Designing a minibinder against an actinomycete molybdopterin synthase sulfur carrier subunit

A phenylalanine on a beta strand, within reach of both helices of the binder, was the most distinctive residue of this site. The target was the molybdopterin synthase sulfur carrier subunit from Actinomycetes, and the binder was a 63-residue minibinder. All structures and binding effects described here were computed, not measured.

Target sequence: MADGTKAVEVRYFAAAEAVTGIRSEVVHLTARADLRELRTVLVDRHGPDLGRILAVAGYLLGPAADGRGDGEFTRELSTKVGARVDVMPPFAGG

Starting binder: MPDFTPDQLRELNELVGDSLRSEARRAFGDPSLSPGEAAAEFYRFFSRVVRAFQRELRRRAAQ

Structure prediction before any mutation:
């Protein structure tokens, strides 16, 4: 039986890039994955320092596999993810 | 160039300014890219960010 997973390219900017030490990676998520699932996977890979950044980050979403959600910026973790997610931490002046 | 109010520009910079600077560093620091190619890659990313922010502003105004 075919599993319901998909490849998602994650790109890290600013503090997220600094903490992970990489510009991008591919993670495999369930086909119905949202940003909450993504956060769980990324924290599992990279540890709590990234988790703190993800708690305040915004996300620029690429198109879903079916073309939905193209160009969306969000902080809502229930948002479904497509093929690419840009992790964009806010300015830390607060 | 989008016409943002000063308050909208401050918010944009707060939400995504560090990420825009990060992308600029990546593009202009890539030795495989000419300055023109780096500028094109940055502008493509910048345009996506601006369009997404404009969409969010429209979403807020509809509420």
């Amino acid at each position: 039986m075919a599993d319901g997973t998909k490849a998602v390219e994650v790109r890290y900017f600013a503090a997220a890039e600094a903490v992970t030490g990489i510009r991008s990676e591919v993670v495999h998520l369930t086909a119905r994955a949202d940003l909450r699932e993504l956060r769980t996977v990324l924290v599992d890979r990279h540890g709590p320092d990234l988790g703190r950044i993800l708690a305040v980050a915004g996300y620029l979403l690429g198109p879903a596999a079916d073309g939905r959600g193209d160009g969306e910026f969000t902080r809502e973790l229930s948002t479904k993810v497509g093929a690419r997610v840009d992790v964009m931490p806010p300015f830390a002046g607060g | 160039m989008p016409d943002f109010t000063p308050d909208q520009l401050r918010e944009l910079n707060e939400l995504v300014g560090d990420s825009l600077r990060s992308e600029a560093r990546r593009a202009f620091g890539d030795p495989s890219l000419s300055p023109g190619e780096a500028a094109a890659e940055f502008y493509r990313f910048f345009s996506r960010v601006v369009r997404a922010f404009q969409r969010e502003l429209r979403r807020r105004a509809a509420q």

In the starting model, that residue, target Phe73, lay against binder Leu15 and Val16 from helix 1 and Ala52 from helix 2. Target Phe13 and Met88 formed another nonpolar patch, covered by binder Ser19 and Phe45, while the target loop carrying Phe91 ran past binder Glu14 and Asp18. Each mutant was made from, and compared with, the best design so far, called the template.

1. Leu15 to Ser with Ala52 to Ser was predicted to impair binding severely. Both original side chains had rested on target Phe73, and the mutant could not be placed reliably. Hydroxyl groups were probably poor replacements for nonpolar cover on that ring, though the two effects could not be separated. The starting design remained the template.

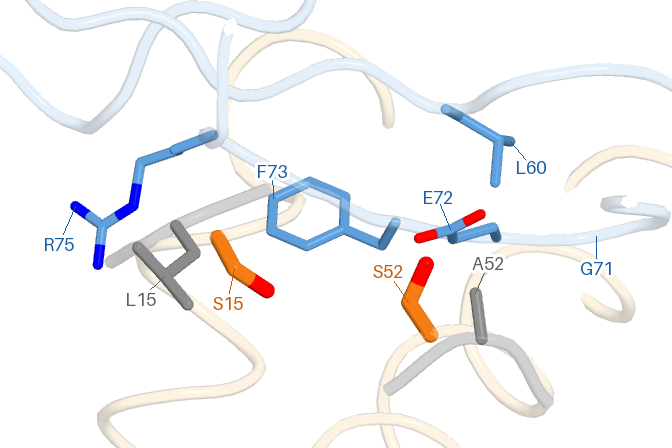
Leu15 to Ser and Ala52 to Ser, overlaid on the template pose near target Phe73 and Arg75, with old side chains gray, new ones orange and target residues blue. The close-ups each come from a single predicted structure, whose polar contacts are dashed; the text follows the consensus of the predictions, so the two can differ.

2. Glu14 to Phe with Ser47 to Ala came out ahead in the prediction, and both were carried forward. Binder position 14 kept its backbone hydrogen bond to target Phe91, while the new ring settled against target Pro90 and Phe91. Binder Asp18 also gained a hydrogen bond to the backbone of target Ala92. Position 47, on helix 2, made no lasting target contact in either form. Aromatic rings pack well against proline, making Phe14 the more plausible contributor, but neither substitution was tried alone.

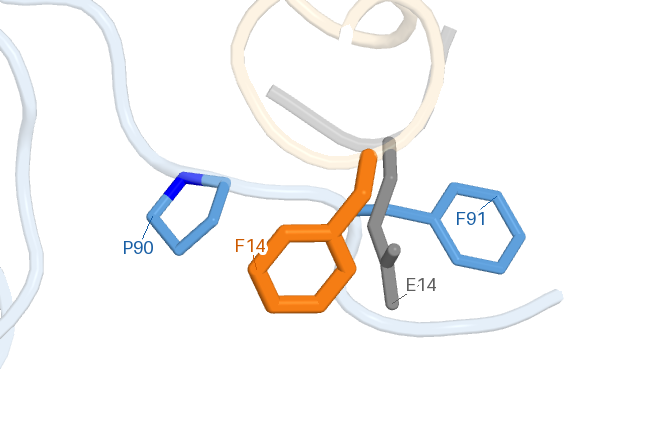
Glu14 to Phe beside target Pro90 and Phe91.

3. Ser22 to Thr was predicted to be neutral and was not kept. This helix 1 position retained its hydrogen bond to the backbone of target Ala14 and its contact with target Phe13, but stopped packing against Ala14. Changes elsewhere may have cancelled out: binder Arg26 gained a salt bridge to target Glu17, for example, while binder Asp18 lost its bond to target Ala92.

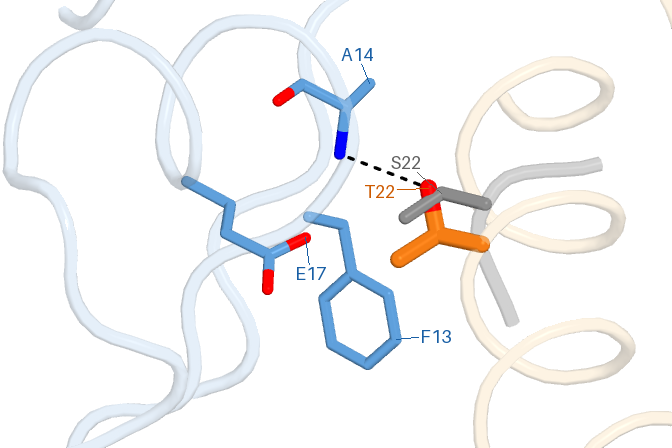
Ser22 to Thr beside target Phe13, Ala14 and Glu17.

4. Ser19 to Leu with Arg26 to Gln was far less likely to bind, by the model, and was dropped. On helix 1, Ser19 had nestled against target Phe13 and Met88, and Arg26 had touched the like-charged target Arg23. No dependable complex emerged for the mutant. Since glutamine should have eased that repulsion, crowding by leucine seemed the likelier cause.

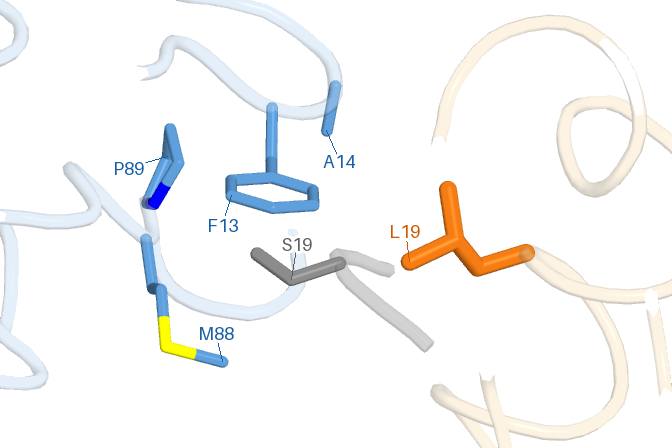
Ser19 to Leu, overlaid on the template pose near target Phe13, Ala14, Met88 and Pro89.

5. Ser19 to Leu with Ser22 to Phe fell far behind in the prediction, leaving the template unchanged. Both serines had contacted target Phe13, and phenylalanine lacks the hydroxyl with which Ser22 could bond to target Ala14. Again the model found no convincing arrangement. Leu19 was common to this mutant and the previous one, which pointed to limited room there without proving it.

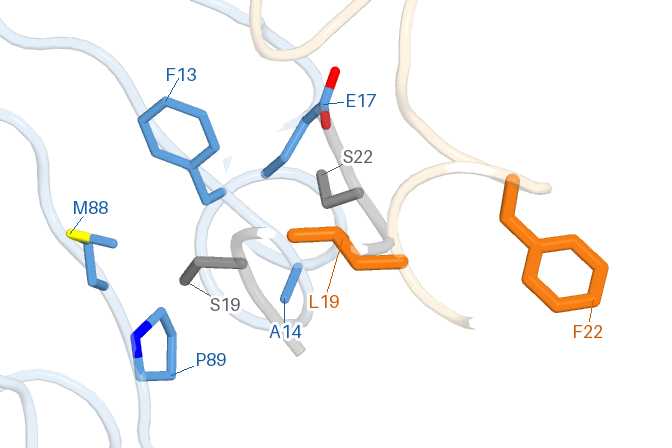
Ser19 to Leu and Ser22 to Phe, overlaid on the template pose near target Phe13, Ala14, Glu17 and Met88.

6. Glu23 to His with Phe45 to Asp was predicted to be strongly deleterious and was discarded. Binder Glu23, on helix 1, had touched target Phe13 and paired with target Arg23, while Phe45, on helix 2, had covered target Phe13 and Met88. The mutant's placement was uncertain. A carboxylate against that greasy patch would be costly to desolvate, although losing the salt bridge may also have mattered.

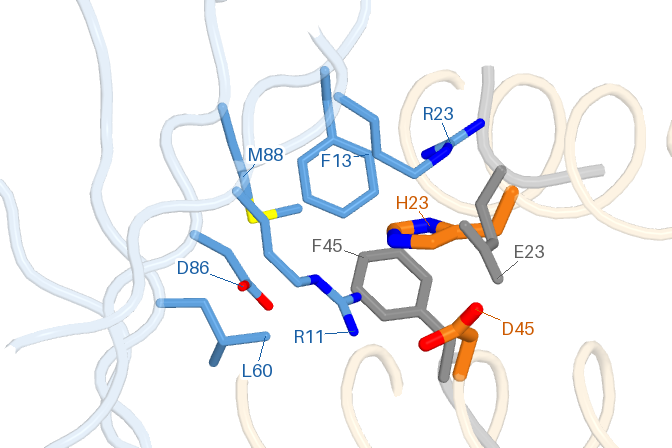
Glu23 to His and Phe45 to Asp, overlaid on the template pose near target Phe13, Arg23 and Met88.

7. Leu15 to Met was predicted to improve binding and entered the template. Methionine met the same target residues as leucine, Phe73 and Arg75. The new contacts appeared on helix 2, where binder Val49 reached target Met88 and binder Phe53 reached target Phe73. Replacing leucine may have let the helices seat a little differently.

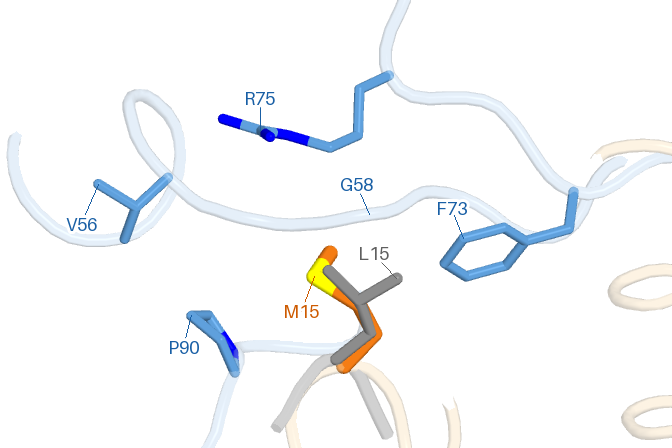
Leu15 to Met among target Gly58, Phe73, Arg75 and Pro90.

8. Asp18 to Phe came out far behind in the prediction and was not retained. Aspartate had touched target Phe91, whereas the ring spread across target Pro90, Phe91 and Ala92. Although helix 1 picked up some other contacts, binder Phe14 lost both its packing and its backbone hydrogen bond with target Phe91, and binder Val16 left target Phe73. The new ring apparently competed with Phe14 for the same loop.

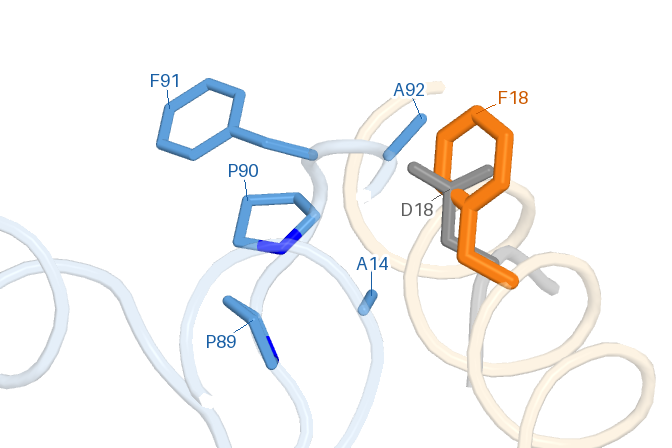
Asp18 to Phe beside target Pro90, Phe91 and Ala92.

9. Glu56 to Tyr made the design more likely to bind, by the model, and was carried forward. The helix 2 glutamate had only grazed target Phe73, but tyrosine packed against it, probably giving that ring a better-matched neighbor than a carboxylate. Binder Arg59 also gained a hydrogen bond to the Phe73 backbone, while binder Arg48 lost contact with target Leu60.

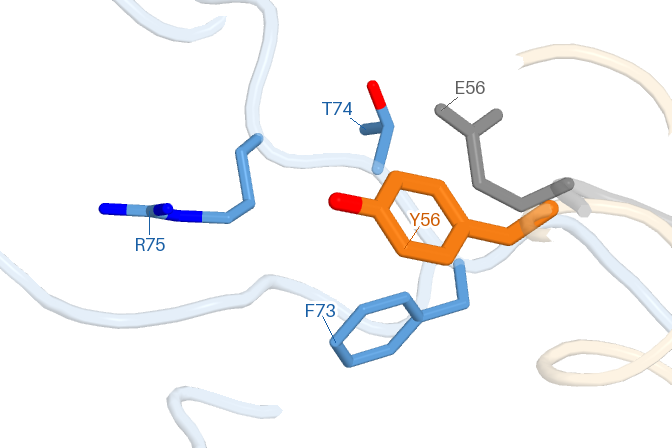
Glu56 to Tyr beside target Phe73, Thr74 and Arg75.

10. Ala52 to Arg with Arg59 to Asn was predicted to impair binding, so the template stood. Binder Ala52 had fitted against target Glu72 and Phe73, and arginine extended further to target Leu60, Asp70 and Gly71. Binder Asn59, however, gave up the salt bridge to Glu72 and the hydrogen bond to the Phe73 backbone. Either that loss or the bulk at position 52 could have been responsible.

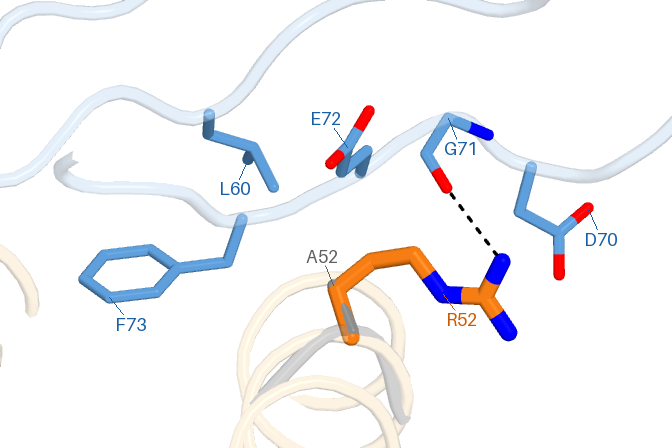
Ala52 to Arg among target Leu60, Asp70, Gly71, Glu72 and Phe73.

11. Glu23 to Arg left predicted binding about the same and was not adopted. The binder's new arginine leaned on target Phe13, which glutamate had only brushed, and binder Arg48 gained a salt bridge to target Asp86. Tolerance of a charge reversal suggested that charge mattered little at this position.

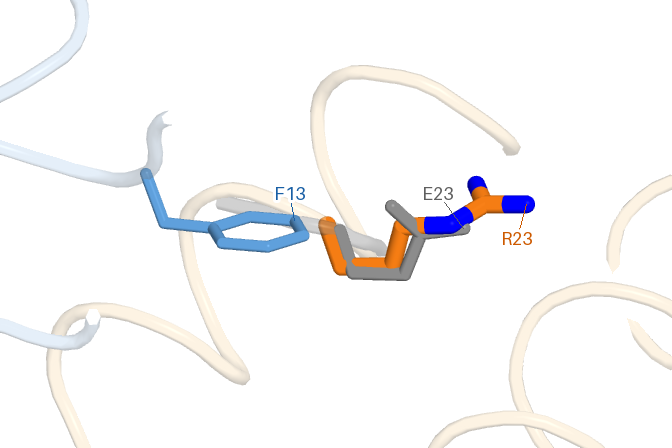
Glu23 to Arg beside target Phe13.

12. Ser19 to Phe was predicted to be highly deleterious and was rejected. The ring kept serine's contacts with target Phe13 and Met88 and added target Leu60 and Asp86, but binder Phe45 lost its hold on Met88. In line with both Leu19 mutants, this single substitution suggested that bulk here disrupted the surrounding fit.

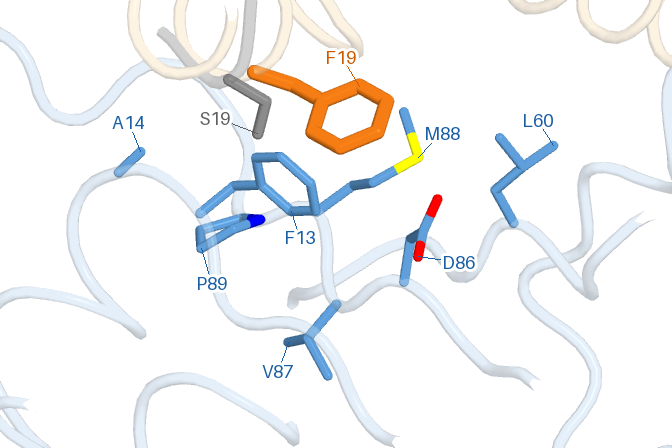
Ser19 to Phe among target Phe13, Leu60, Asp86 and Met88.

13. Arg48 to His came out level in the prediction, and arginine stayed. On helix 2, it had sat near the like-charged target Arg84, whereas histidine just skimmed target Asp70. Any relief of repulsion was apparently too small to matter.

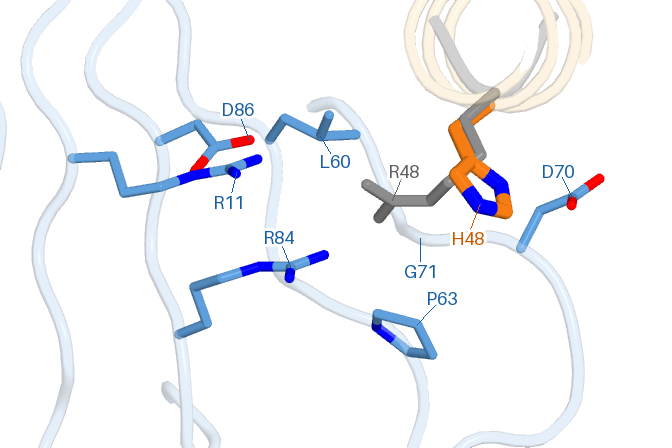
Arg48 to His near target Leu60, Asp70, Arg84 and Asp86.

14. Arg51 to Lys was predicted to be neutral and was not carried forward. From helix 2, either side chain lay against target Asp70 and formed a salt bridge with it, so a flexible positive group seemed sufficient.

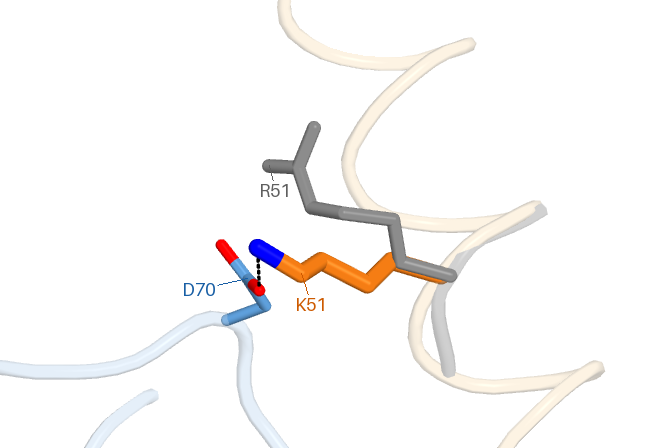
Arg51 to Lys beside target Asp70.

15. Met15 to Trp was about as likely to bind as the template, by the model, and methionine remained. Tryptophan kept the contact with target Arg75 but traded target Phe73 for Pro90, and binder Ala52 also lost touch with Phe73. Packing on the loop may have offset what was lost on the strand.

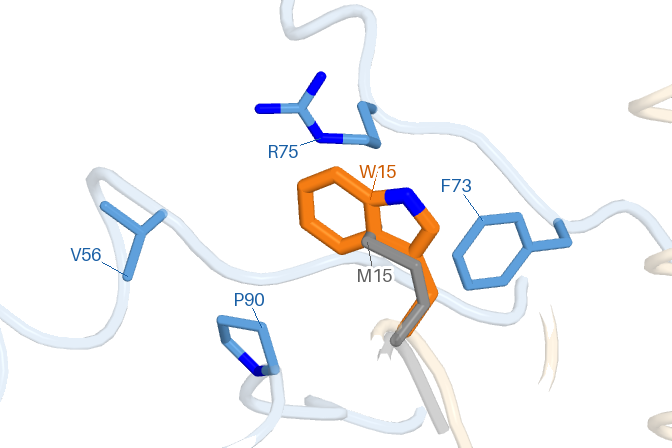
Met15 to Trp among target Phe73, Arg75 and Pro90.

16. Ser22 to Tyr made no clear difference to predicted binding and was not kept. Tyrosine lay along target Phe13, Ala14 and Glu17 without serine's hydrogen bond to the Ala14 backbone, and binder Phe45 slipped off target Met88. The bond thus seemed replaceable, perhaps by broader packing. Room for a ring here also made Leu19 the stronger suspect in mutant 5.

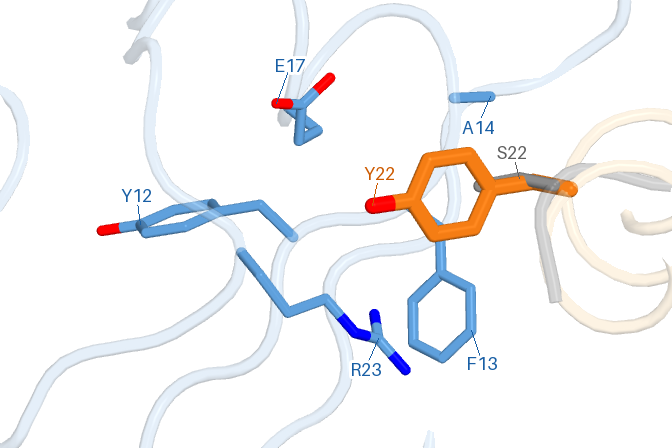
Ser22 to Tyr beside target Phe13, Ala14 and Glu17.

The best design overall was mutant 9, carrying Glu14 to Phe, Leu15 to Met, Ser47 to Ala and Glu56 to Tyr. It came out far ahead of the start in the prediction, with a confidently modelled interface.

Final binder: MPDFTPDQLRELNFMVGDSLRSEARRAFGDPSLSPGEAAAEFYRFFARVVRAFQRYLRRRAAQ

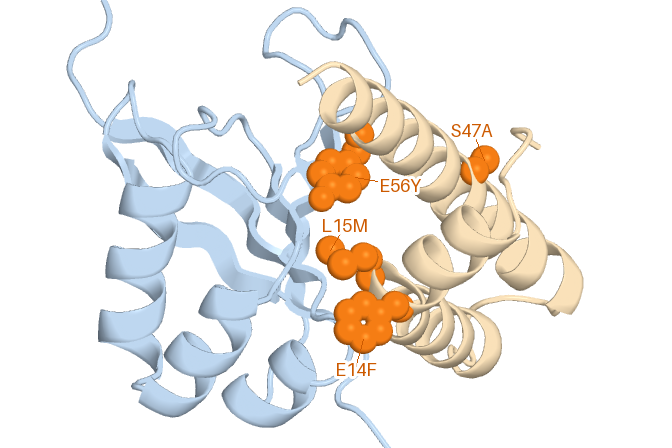
The whole final complex, with the target pale blue, the binder pale orange and the side chains that differ from the start as orange spheres.

Against this target, the predictions favored a nonpolar enclosure around target Phe73, built from binder Met15, Val16, Ala52, Phe53 and Tyr56. Over target Phe13 and Met88, they favored a small residue at binder position 19 alongside hydrophobic Phe45. At the target's Pro90 and Phe91 loop, the preferred designs had an aromatic residue at binder position 14 with its backbone hydrogen bond intact. Positive side chains at binder positions 51 and 59 complemented target Asp70 and Glu72, while binder positions 22, 23 and 48 tolerated the single substitutions tried.

The predictions argued against bulk at binder position 19 and a second ring at 18. Less directly, because the evidence came from paired substitutions, they disfavored serines at 15 and 52, an acid at 45, and Arg52 combined with Asn59. A larger side chain that touched more of the target was not necessarily favored, especially when its neighbors lost their own contacts.